Client: What is the target?

Consultant: It is a fungal trafficking protein particle complex subunit, possibly just one domain of it. The site is a mostly helical surface mixing aromatic, aliphatic and charged side chains, bordered by a strand and a loop.

Client: Here is the target sequence: MSSYYFAIVGATDNPIYETEIIPSSRSSALVDSNRQRDEHKHLNQFIIHAALDVVEEYQWNTTAMYLKSIDRFNEFYVSCFVTAGNVKFMLLHDQKSEDSIKQFFTEVYELYVKILMNPFYEKNSTITNPSFDNRIKLAARRFL

And here is the starting minibinder: QRRKIKRRFRRLLEFLRKILISIAKNSKNSKNSKEAKEEIEKFIRSVEKHIKRRYKDSPEIADELIKALKELVDAVLKQ

The two are predicted to dock like this:
């Protein structure tokens, strides 16, 4: 069973937003331990941080924002989208459709730009807006 | 070369240290110290596997990073 992990990482490699994306068929009551969720979160965080080194090499060699799949961990892939401000959208997934991932990142980018337009939002700070969280999860259900 | 590898991977190693300390603290707060060691061992095996795969063309880098990881695990478990 695969679950997806999505993170927005700031220009200084700080986490701005992170969420686990679990397909509805897998969100049953079988997930029953905060300890198991903590272990899974730790591995997801490691995978994302390890991939940042690869992202840094790729972004210097291209002008494209969508970098496609840049790293692999077992049966999962890490895909990345880098904004002009050096903010990275990172998705850990097993999705076969590259177009689906690009559509997801494109929607996330539009949502993120709206956050940046808020004059009270401090650049690279954590996004705690519940509407943003809901919109990310809806986009994930729609495209992933 | 070791100094370059530790500088290059400093953020990753610091992040791994936080994870290991969190797992170790949970074991000290519970009677399941064997379970916590098993969790650390499972996590470390996954990390080592990824490092070996990612740096398969540069085994010297993989070996030094794994050595640094093992030193980090030993330091955390001895506290």
């Amino acid at each position: 069973m695969s679950s997806y992990y999505f993170a927005i990482v700031g220009a200084t490699d700080n986490p701005i937003y992170e969420t686990e994306i679990i397909p509805s068929s897998r969100s049953s009551a079988l997930v029953d331990s905060n300890r198991q969720r903590d272990e899974h979160k730790h591995l997801n965080q490691f995978i994302i941080h390890a991939a940042l080194d690869v992202v840094e090499e790729y972004q210097w060699n291209t002008t494209a924002m969508y970098l496609k799949s840049i790293d692999r961990f077992n049966e999962f892939y890490v895909s990345c989208f880098v904004t002009a401000g050096n903010v990275k959208f990172m998705l850990l997934h097993d999705q076969k459709s590259e177009d689906s991932i690009k559509q997801f990142f494109t929607e996330v980018y539009e949502l993120y730009v709206k956050i940046l337009m808020n004059p009270f939002y401090e650049k690279n700070s954590t996004i705690t807006n519940p509407s943003f969280d809901n919109r990310i999860k809806l986009a994930a259900r729609r495209f992933l | 070369q070791r100094r370059k590898i530790k500088r290059r991977f400093r953020r990753l190693l610091e992040f791994l240290r936080k994870i290991l300390i969190s797992i170790a603290k949970n074991s000290k707060n519970s009677k399941n110290s064997k379970e916590a060691k098993e969790e650390i061992e499972k996590f470390i095996r996954s990390v080592e596997k990824h490092i070996k795969r990612r740096y398969k063309d540069s085994p010297e880098i993989a070996d030094e990073l794994i050595k640094a990881l093992k030193e980090l695990v030993d330091a955390v478990l001895k506290q």

How should I read your answers?

Consultant: Every structure and effect comes from computation, and none is confirmed by experiment. Each design is compared with the parent sequence, meaning the best one so far. Substitutions are always in the binder, whose starting form has no reliably modelled position on the target.

Client: What does K49E do, in the binder's second helix?

Consultant: Predicted affinity is essentially unchanged. The binder finds no convincing pose with either charge here, so there are no contacts to interpret, and K49 stays.

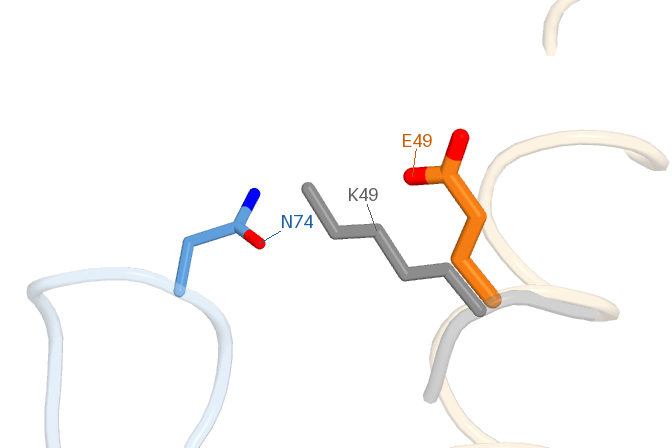
K49E near target N74, with the old side chain gray, the new one orange and the target's residues blue. Throughout, dashed lines are the polar contacts of just the one model drawn; some don't hold up in repeat predictions, and the text doesn't count them.

Client: And E39P, in the same helix?

Consultant: Again, predicted affinity hardly moves. Proline tends to disrupt helices, but with neither version settling on the target, this says little about the position. The parent sequence stands.

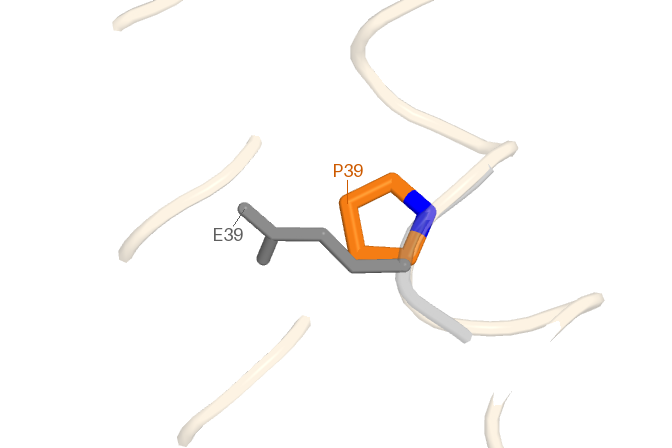
E39P, with no target residue near enough to draw.

Client: What about L12H+H50V, one substitution in each helix?

Consultant: Predicted affinity increases, and a defined pose appears. In the first helix, H12 lies against target F46 and H49 and hydrogen-bonds to target D53. In the second, V50 packs against target F46 and F73. Histidine offers both a flat ring and polar atoms, while valine plausibly suits an aromatic patch better than the histidine it replaces. This design cannot divide the credit, and both substitutions enter the parent sequence.

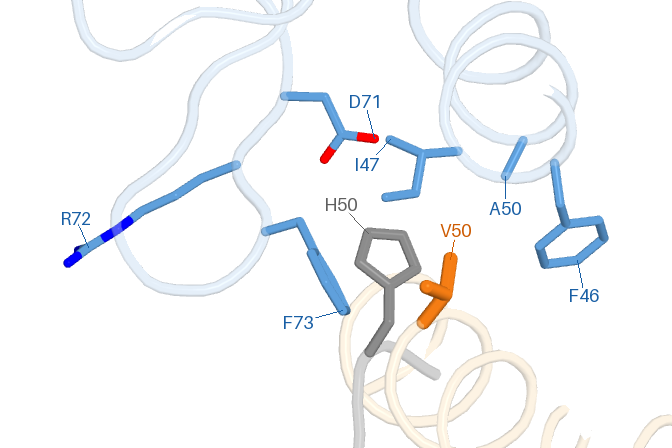
H50V among target F46, I47, A50, D71, R72 and F73.

Client: How does F43L fare, in the second helix?

Consultant: It leaves predicted affinity about level. F43 rests on target H42, and leucine reaches both H42 and L43. Elsewhere, binder R7 loses its salt bridge to target E56, and binder R11 and F15 come away from target D13 and F46, respectively. Gains and losses may cancel, and F43 is kept.

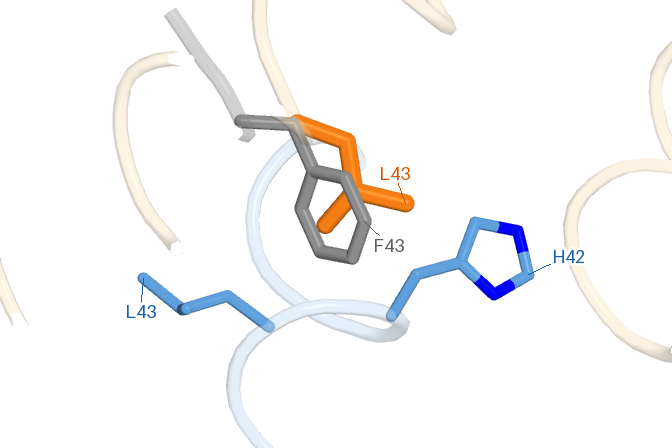
F43L beside target H42 and L43.

Client: What happens with E35W+V50G?

Consultant: Predicted affinity decreases sharply, and the pose is no longer dependable. Binder E35 forms a salt bridge with target R35, which tryptophan cannot do. Glycine removes the side chain covering target F46 and F73 and may also loosen the helix. Either could be responsible, and neither is adopted.

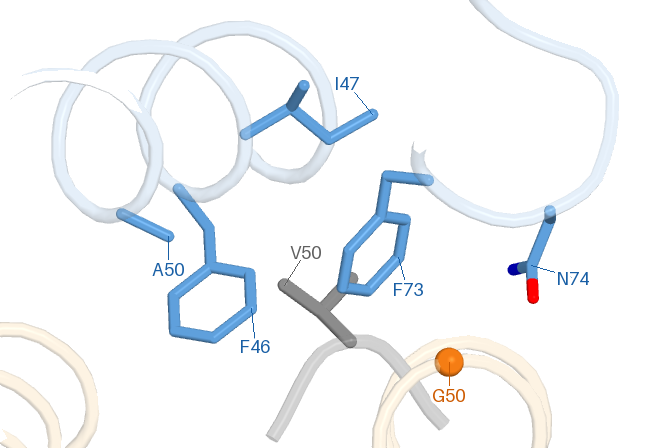
V50G with target F46, I47, A50, F73 and N74.

Client: And F43I?

Consultant: This design decreases predicted affinity and is dropped. Where phenylalanine sits against target H42, isoleucine yields no trustworthy pose. Since leucine is tolerated, shape seems to matter more than aromaticity: isoleucine branches next to the backbone and may fit this spot poorly.

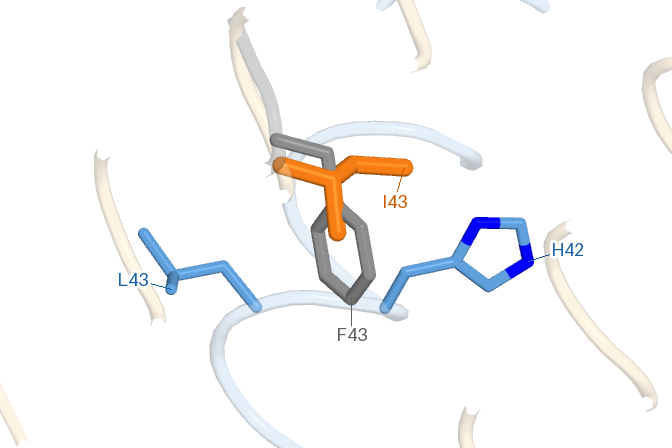
F43I next to target H42 and L43.

Client: What about R53Q, further along the second helix?

Consultant: Predicted affinity increases. Binder R53 hydrogen-bonds to the backbone of target R72, but that brings like charges together. Glutamine packs against target F73 and N74 and hydrogen-bonds to the N74 backbone. Relieving repulsion while keeping a polar contact probably explains the gain, which comes despite first-helix losses, including salt bridges from binder R7 to target E56 and binder R8 to target D53. Q53 joins the parent sequence.

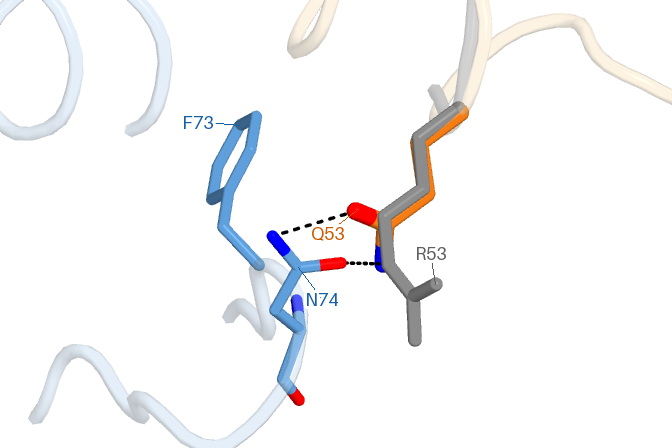
R53Q beside target F73 and N74.

Client: And its neighbour, with R54T?

Consultant: Here predicted affinity decreases. Binder R54 forms a salt bridge with target D71, whereas threonine offers a neutral hydrogen bond to it and touches target A50. Other contacts shift both ways: binder R8 trades target E57 for D53, the second helix gains some packing, and binder R11 loses its bridge to target E56. The missing charge pairing is a likely cause, and R54 remains.

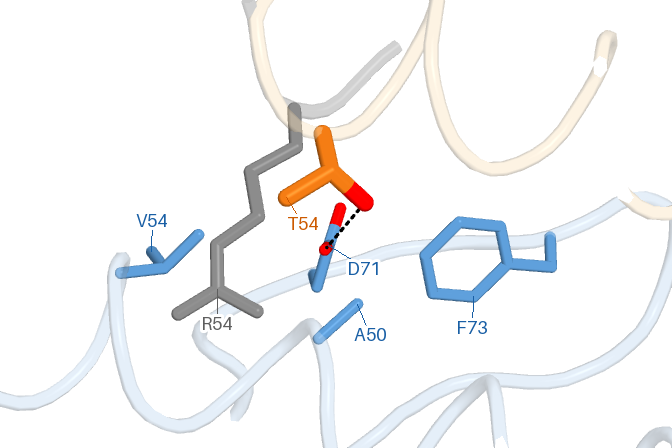
R54T with target A50, V54, D71 and F73.

Client: What if H12L restores the original leucine?

Consultant: There is a decrease in predicted affinity, so H12 stays. Leucine packs against target F46, H49 and A50 just as histidine does, but cannot make its hydrogen bonds to target H49 and D53. Even with added packing of binder I51 on target F46, the design falls behind, suggesting that those polar contacts give histidine its advantage.

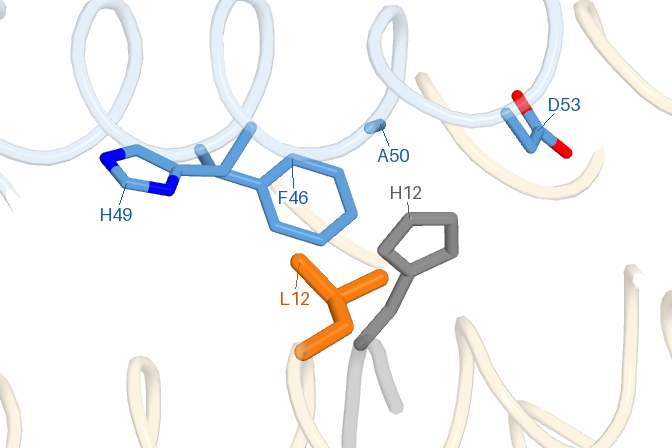
H12L against target F46, H49, A50 and D53.

Client: How does F15Q+R54W turn out?

Consultant: Predicted affinity decreases steeply, with no credible pose left. Binder F15, in the first helix, lays its ring against target Q45 and H49, a broad surface that glutamine lacks. Tryptophan gives up the salt bridge to target D71 and adds bulk. The blame cannot be assigned to one, and both are discarded.

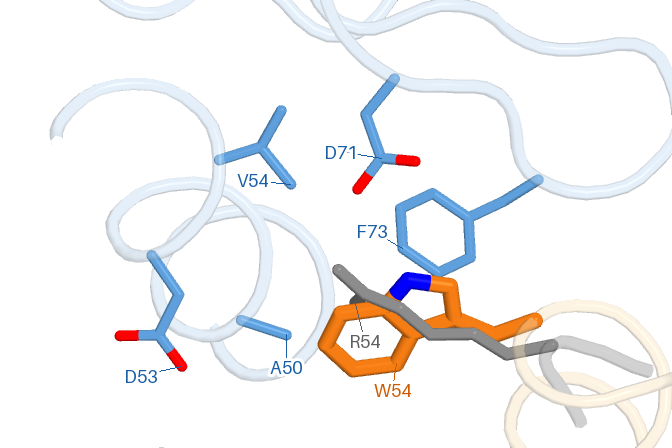
R54W near target A50, D53, V54, D71 and F73.

Client: And R8S+F43L?

Consultant: The pair decreases predicted affinity and is not kept. Binder R8 lies along target D53 and E57, forming a salt bridge with E57, while the short serine only hydrogen-bonds to D53. Leucine again adds target L43 to the H42 contact, but binder L16 and V50 lose touch with target F46. F43L alone makes little difference in an earlier parent sequence, which points toward R8S without proving it.

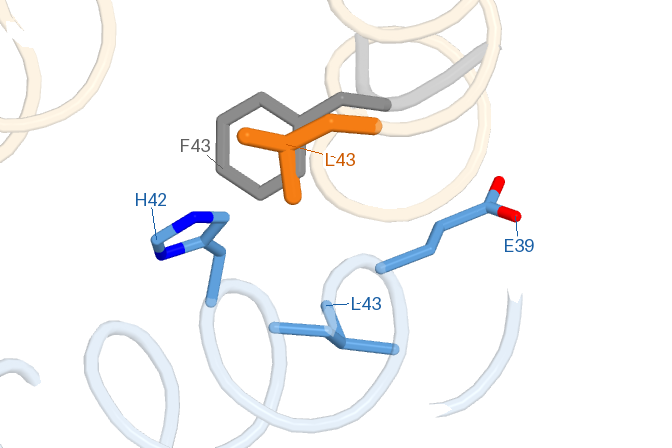
F43L with target E39, H42 and L43.

Client: What does L16A do, in the first helix?

Consultant: Predicted affinity decreases. Leucine packs against target F46, and alanine makes no lasting contact with the target. Binder R7 and R8 gain salt bridges to target E56 and D53, respectively, yet these apparently cannot make up for the lost hydrophobic packing. L16 is retained.

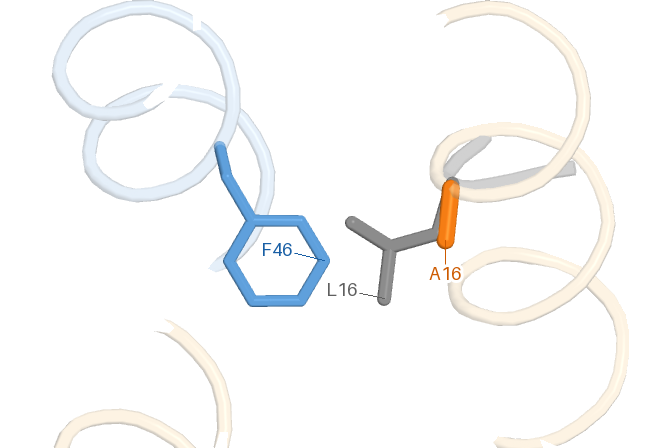
L16A facing target F46.

Client: What about R11I+L16M, both in that helix?

Consultant: Together they bring a decrease in predicted affinity. Binder R11 forms salt bridges with target D13, D53 and E56 and lies against H49, whereas isoleucine only grazes H49. Methionine preserves the contact with target F46, and binder I51 gains one. A greasy side chain may sit badly among those acids, or flexible methionine may fit less snugly than leucine. The effects cannot be separated, and the parent sequence is unchanged.

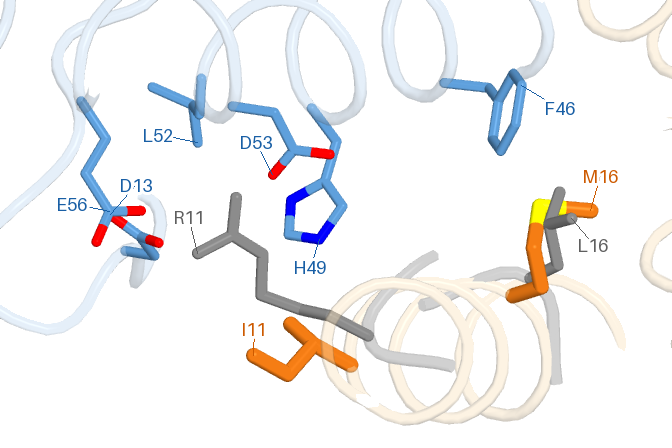
R11I+L16M with target D13, F46, H49, L52, D53 and E56.

Client: And R11W+I19F?

Consultant: Predicted affinity decreases greatly, and the binder has no clear placement. Large rings replace both R11, which faces the target's acids, and I19, which packs on target H42 from the first helix. Crowding at either position is plausible, but without a pose that remains a guess. Neither substitution carries forward.

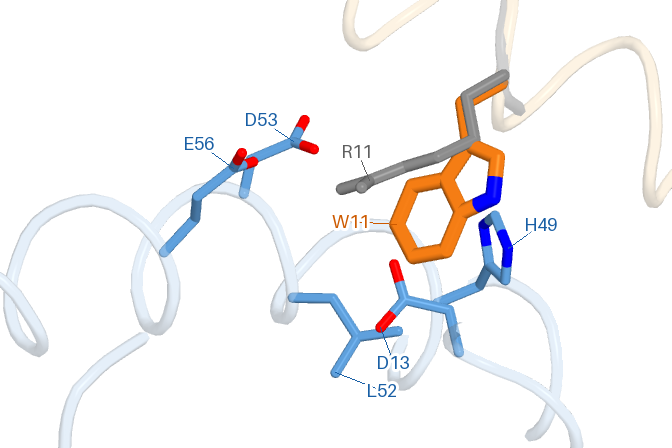
R11W near target D13, H49, L52, D53 and E56.

Client: What comes of I19L+S46G?

Consultant: This design increases predicted affinity and becomes the parent sequence. Binder I19 reaches only target H42, while leucine also packs against Q45 and F46. In the second helix, S46 rests on target L43, which glycine scarcely brushes. Binder R7 gains a salt bridge to target E56, and binder R8 gains a salt bridge and a backbone hydrogen bond with target D53. Leucine's wider reach may help, or glycine may let the helices settle differently; neither is tested alone.

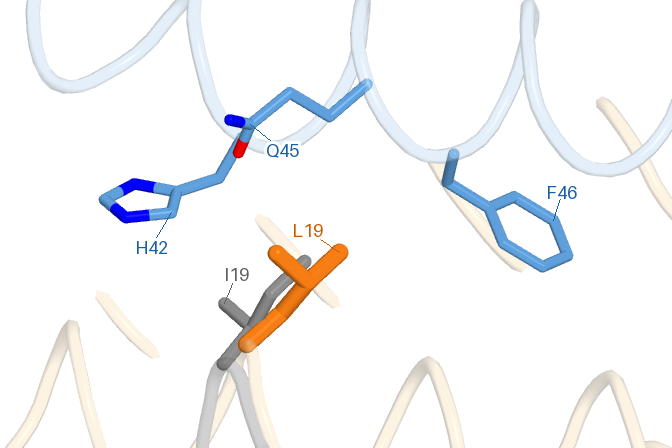
I19L against target H42, Q45 and F46.

Client: How about R11N?

Consultant: Predicted affinity increases, and N11 is carried forward. Arginine's salt bridges to target D13 and E56 disappear, and asparagine makes only glancing contact with target H49, so the contacts do not explain the gain. Those bridges are evidently dispensable here, which also cautions against blaming their loss for the earlier results at position 11.

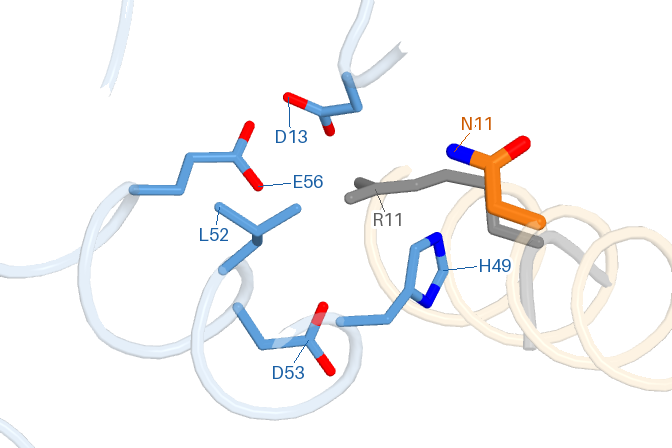
R11N with target D13, H49, L52, D53 and E56.

Client: And L16Y?

Consultant: The decrease in predicted affinity is large. Leucine's packing on target F46 gives way to no reliable pose at all. Tyrosine may be too bulky, or its hydroxyl may be poorly accommodated. With alanine also unfavorable, the position seems to need a closely matched size, and L16 stays.

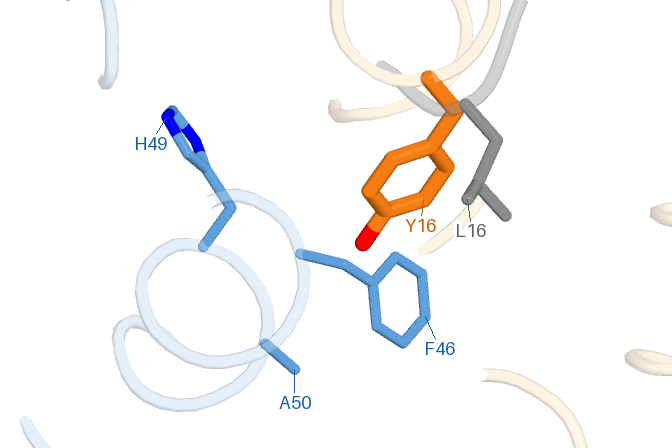
L16Y beside target F46, H49 and A50.

Client: What does R45D do, in the second helix?

Consultant: Predicted affinity stays about the same. Neither arginine nor aspartate has a persistent target contact, which probably explains why reversing the charge matters so little. A close approach between binder E39 and target E39, both negative, disappears without clear benefit. R45 is kept.

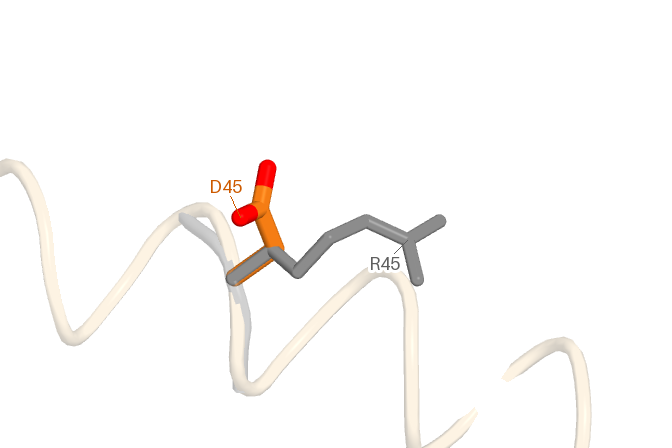
R45D, with no target residue within drawing range.

Client: Which design is best overall?

Consultant: It is the one carrying R11N+L12H+I19L+S46G+H50V+R53Q. Its predicted affinity is far above that of the start, and its interface is modelled with confidence.

Its sequence is: QRRKIKRRFRNHLEFLRKLLISIAKNSKNSKNSKEAKEEIEKFIRGVEKVIKQRYKDSPEIADELIKALKELVDAVLKQ

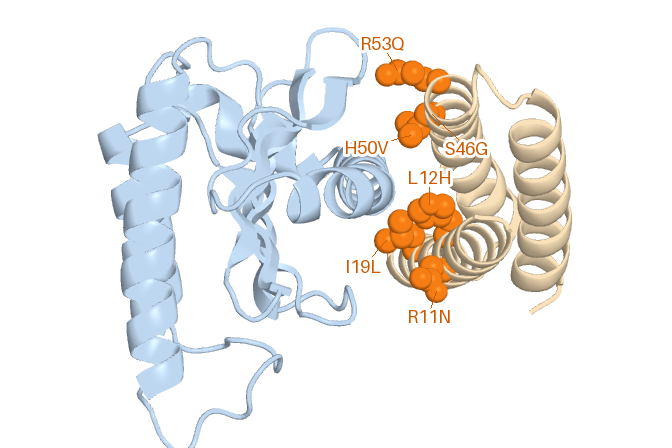
The whole final complex, with the target pale blue, the binder pale orange and side chains that differ from the start as orange spheres.

Client: So what does this target want from a binder?

Consultant: The predictions favor hydrophobic packing around target F46 from both helices, supplied by binder F15, L16, L19, V47, V50 and I51. V50 also reaches target I47 and F73. Fit appears to matter, with leucine preferred at 16 and either phenylalanine or leucine at 43, against target H42 and L43.

Around that core, they favor histidine at 12, hydrogen-bonding to target H49 and D53, and neutral glutamine at 53, which in the final model touches target F73 and the backbone of R72. Positive side chains at binder K4, R7 and R8 complement the target's acidic D53, E56 and E57. Arginine is also preferred to threonine at 54, although its bridge to target D71 is not among the final contacts. More salt bridges are not always better, since position 11 does better with asparagine than arginine.

The predictions argue against alanine or tyrosine at 16, isoleucine at 43, leucine at 12, and arginine at 53 beside target R72. Less certainly, because these substitutions come in pairs, they discourage large rings at 11, 19 and 54 and giving up R8, F15 or V50.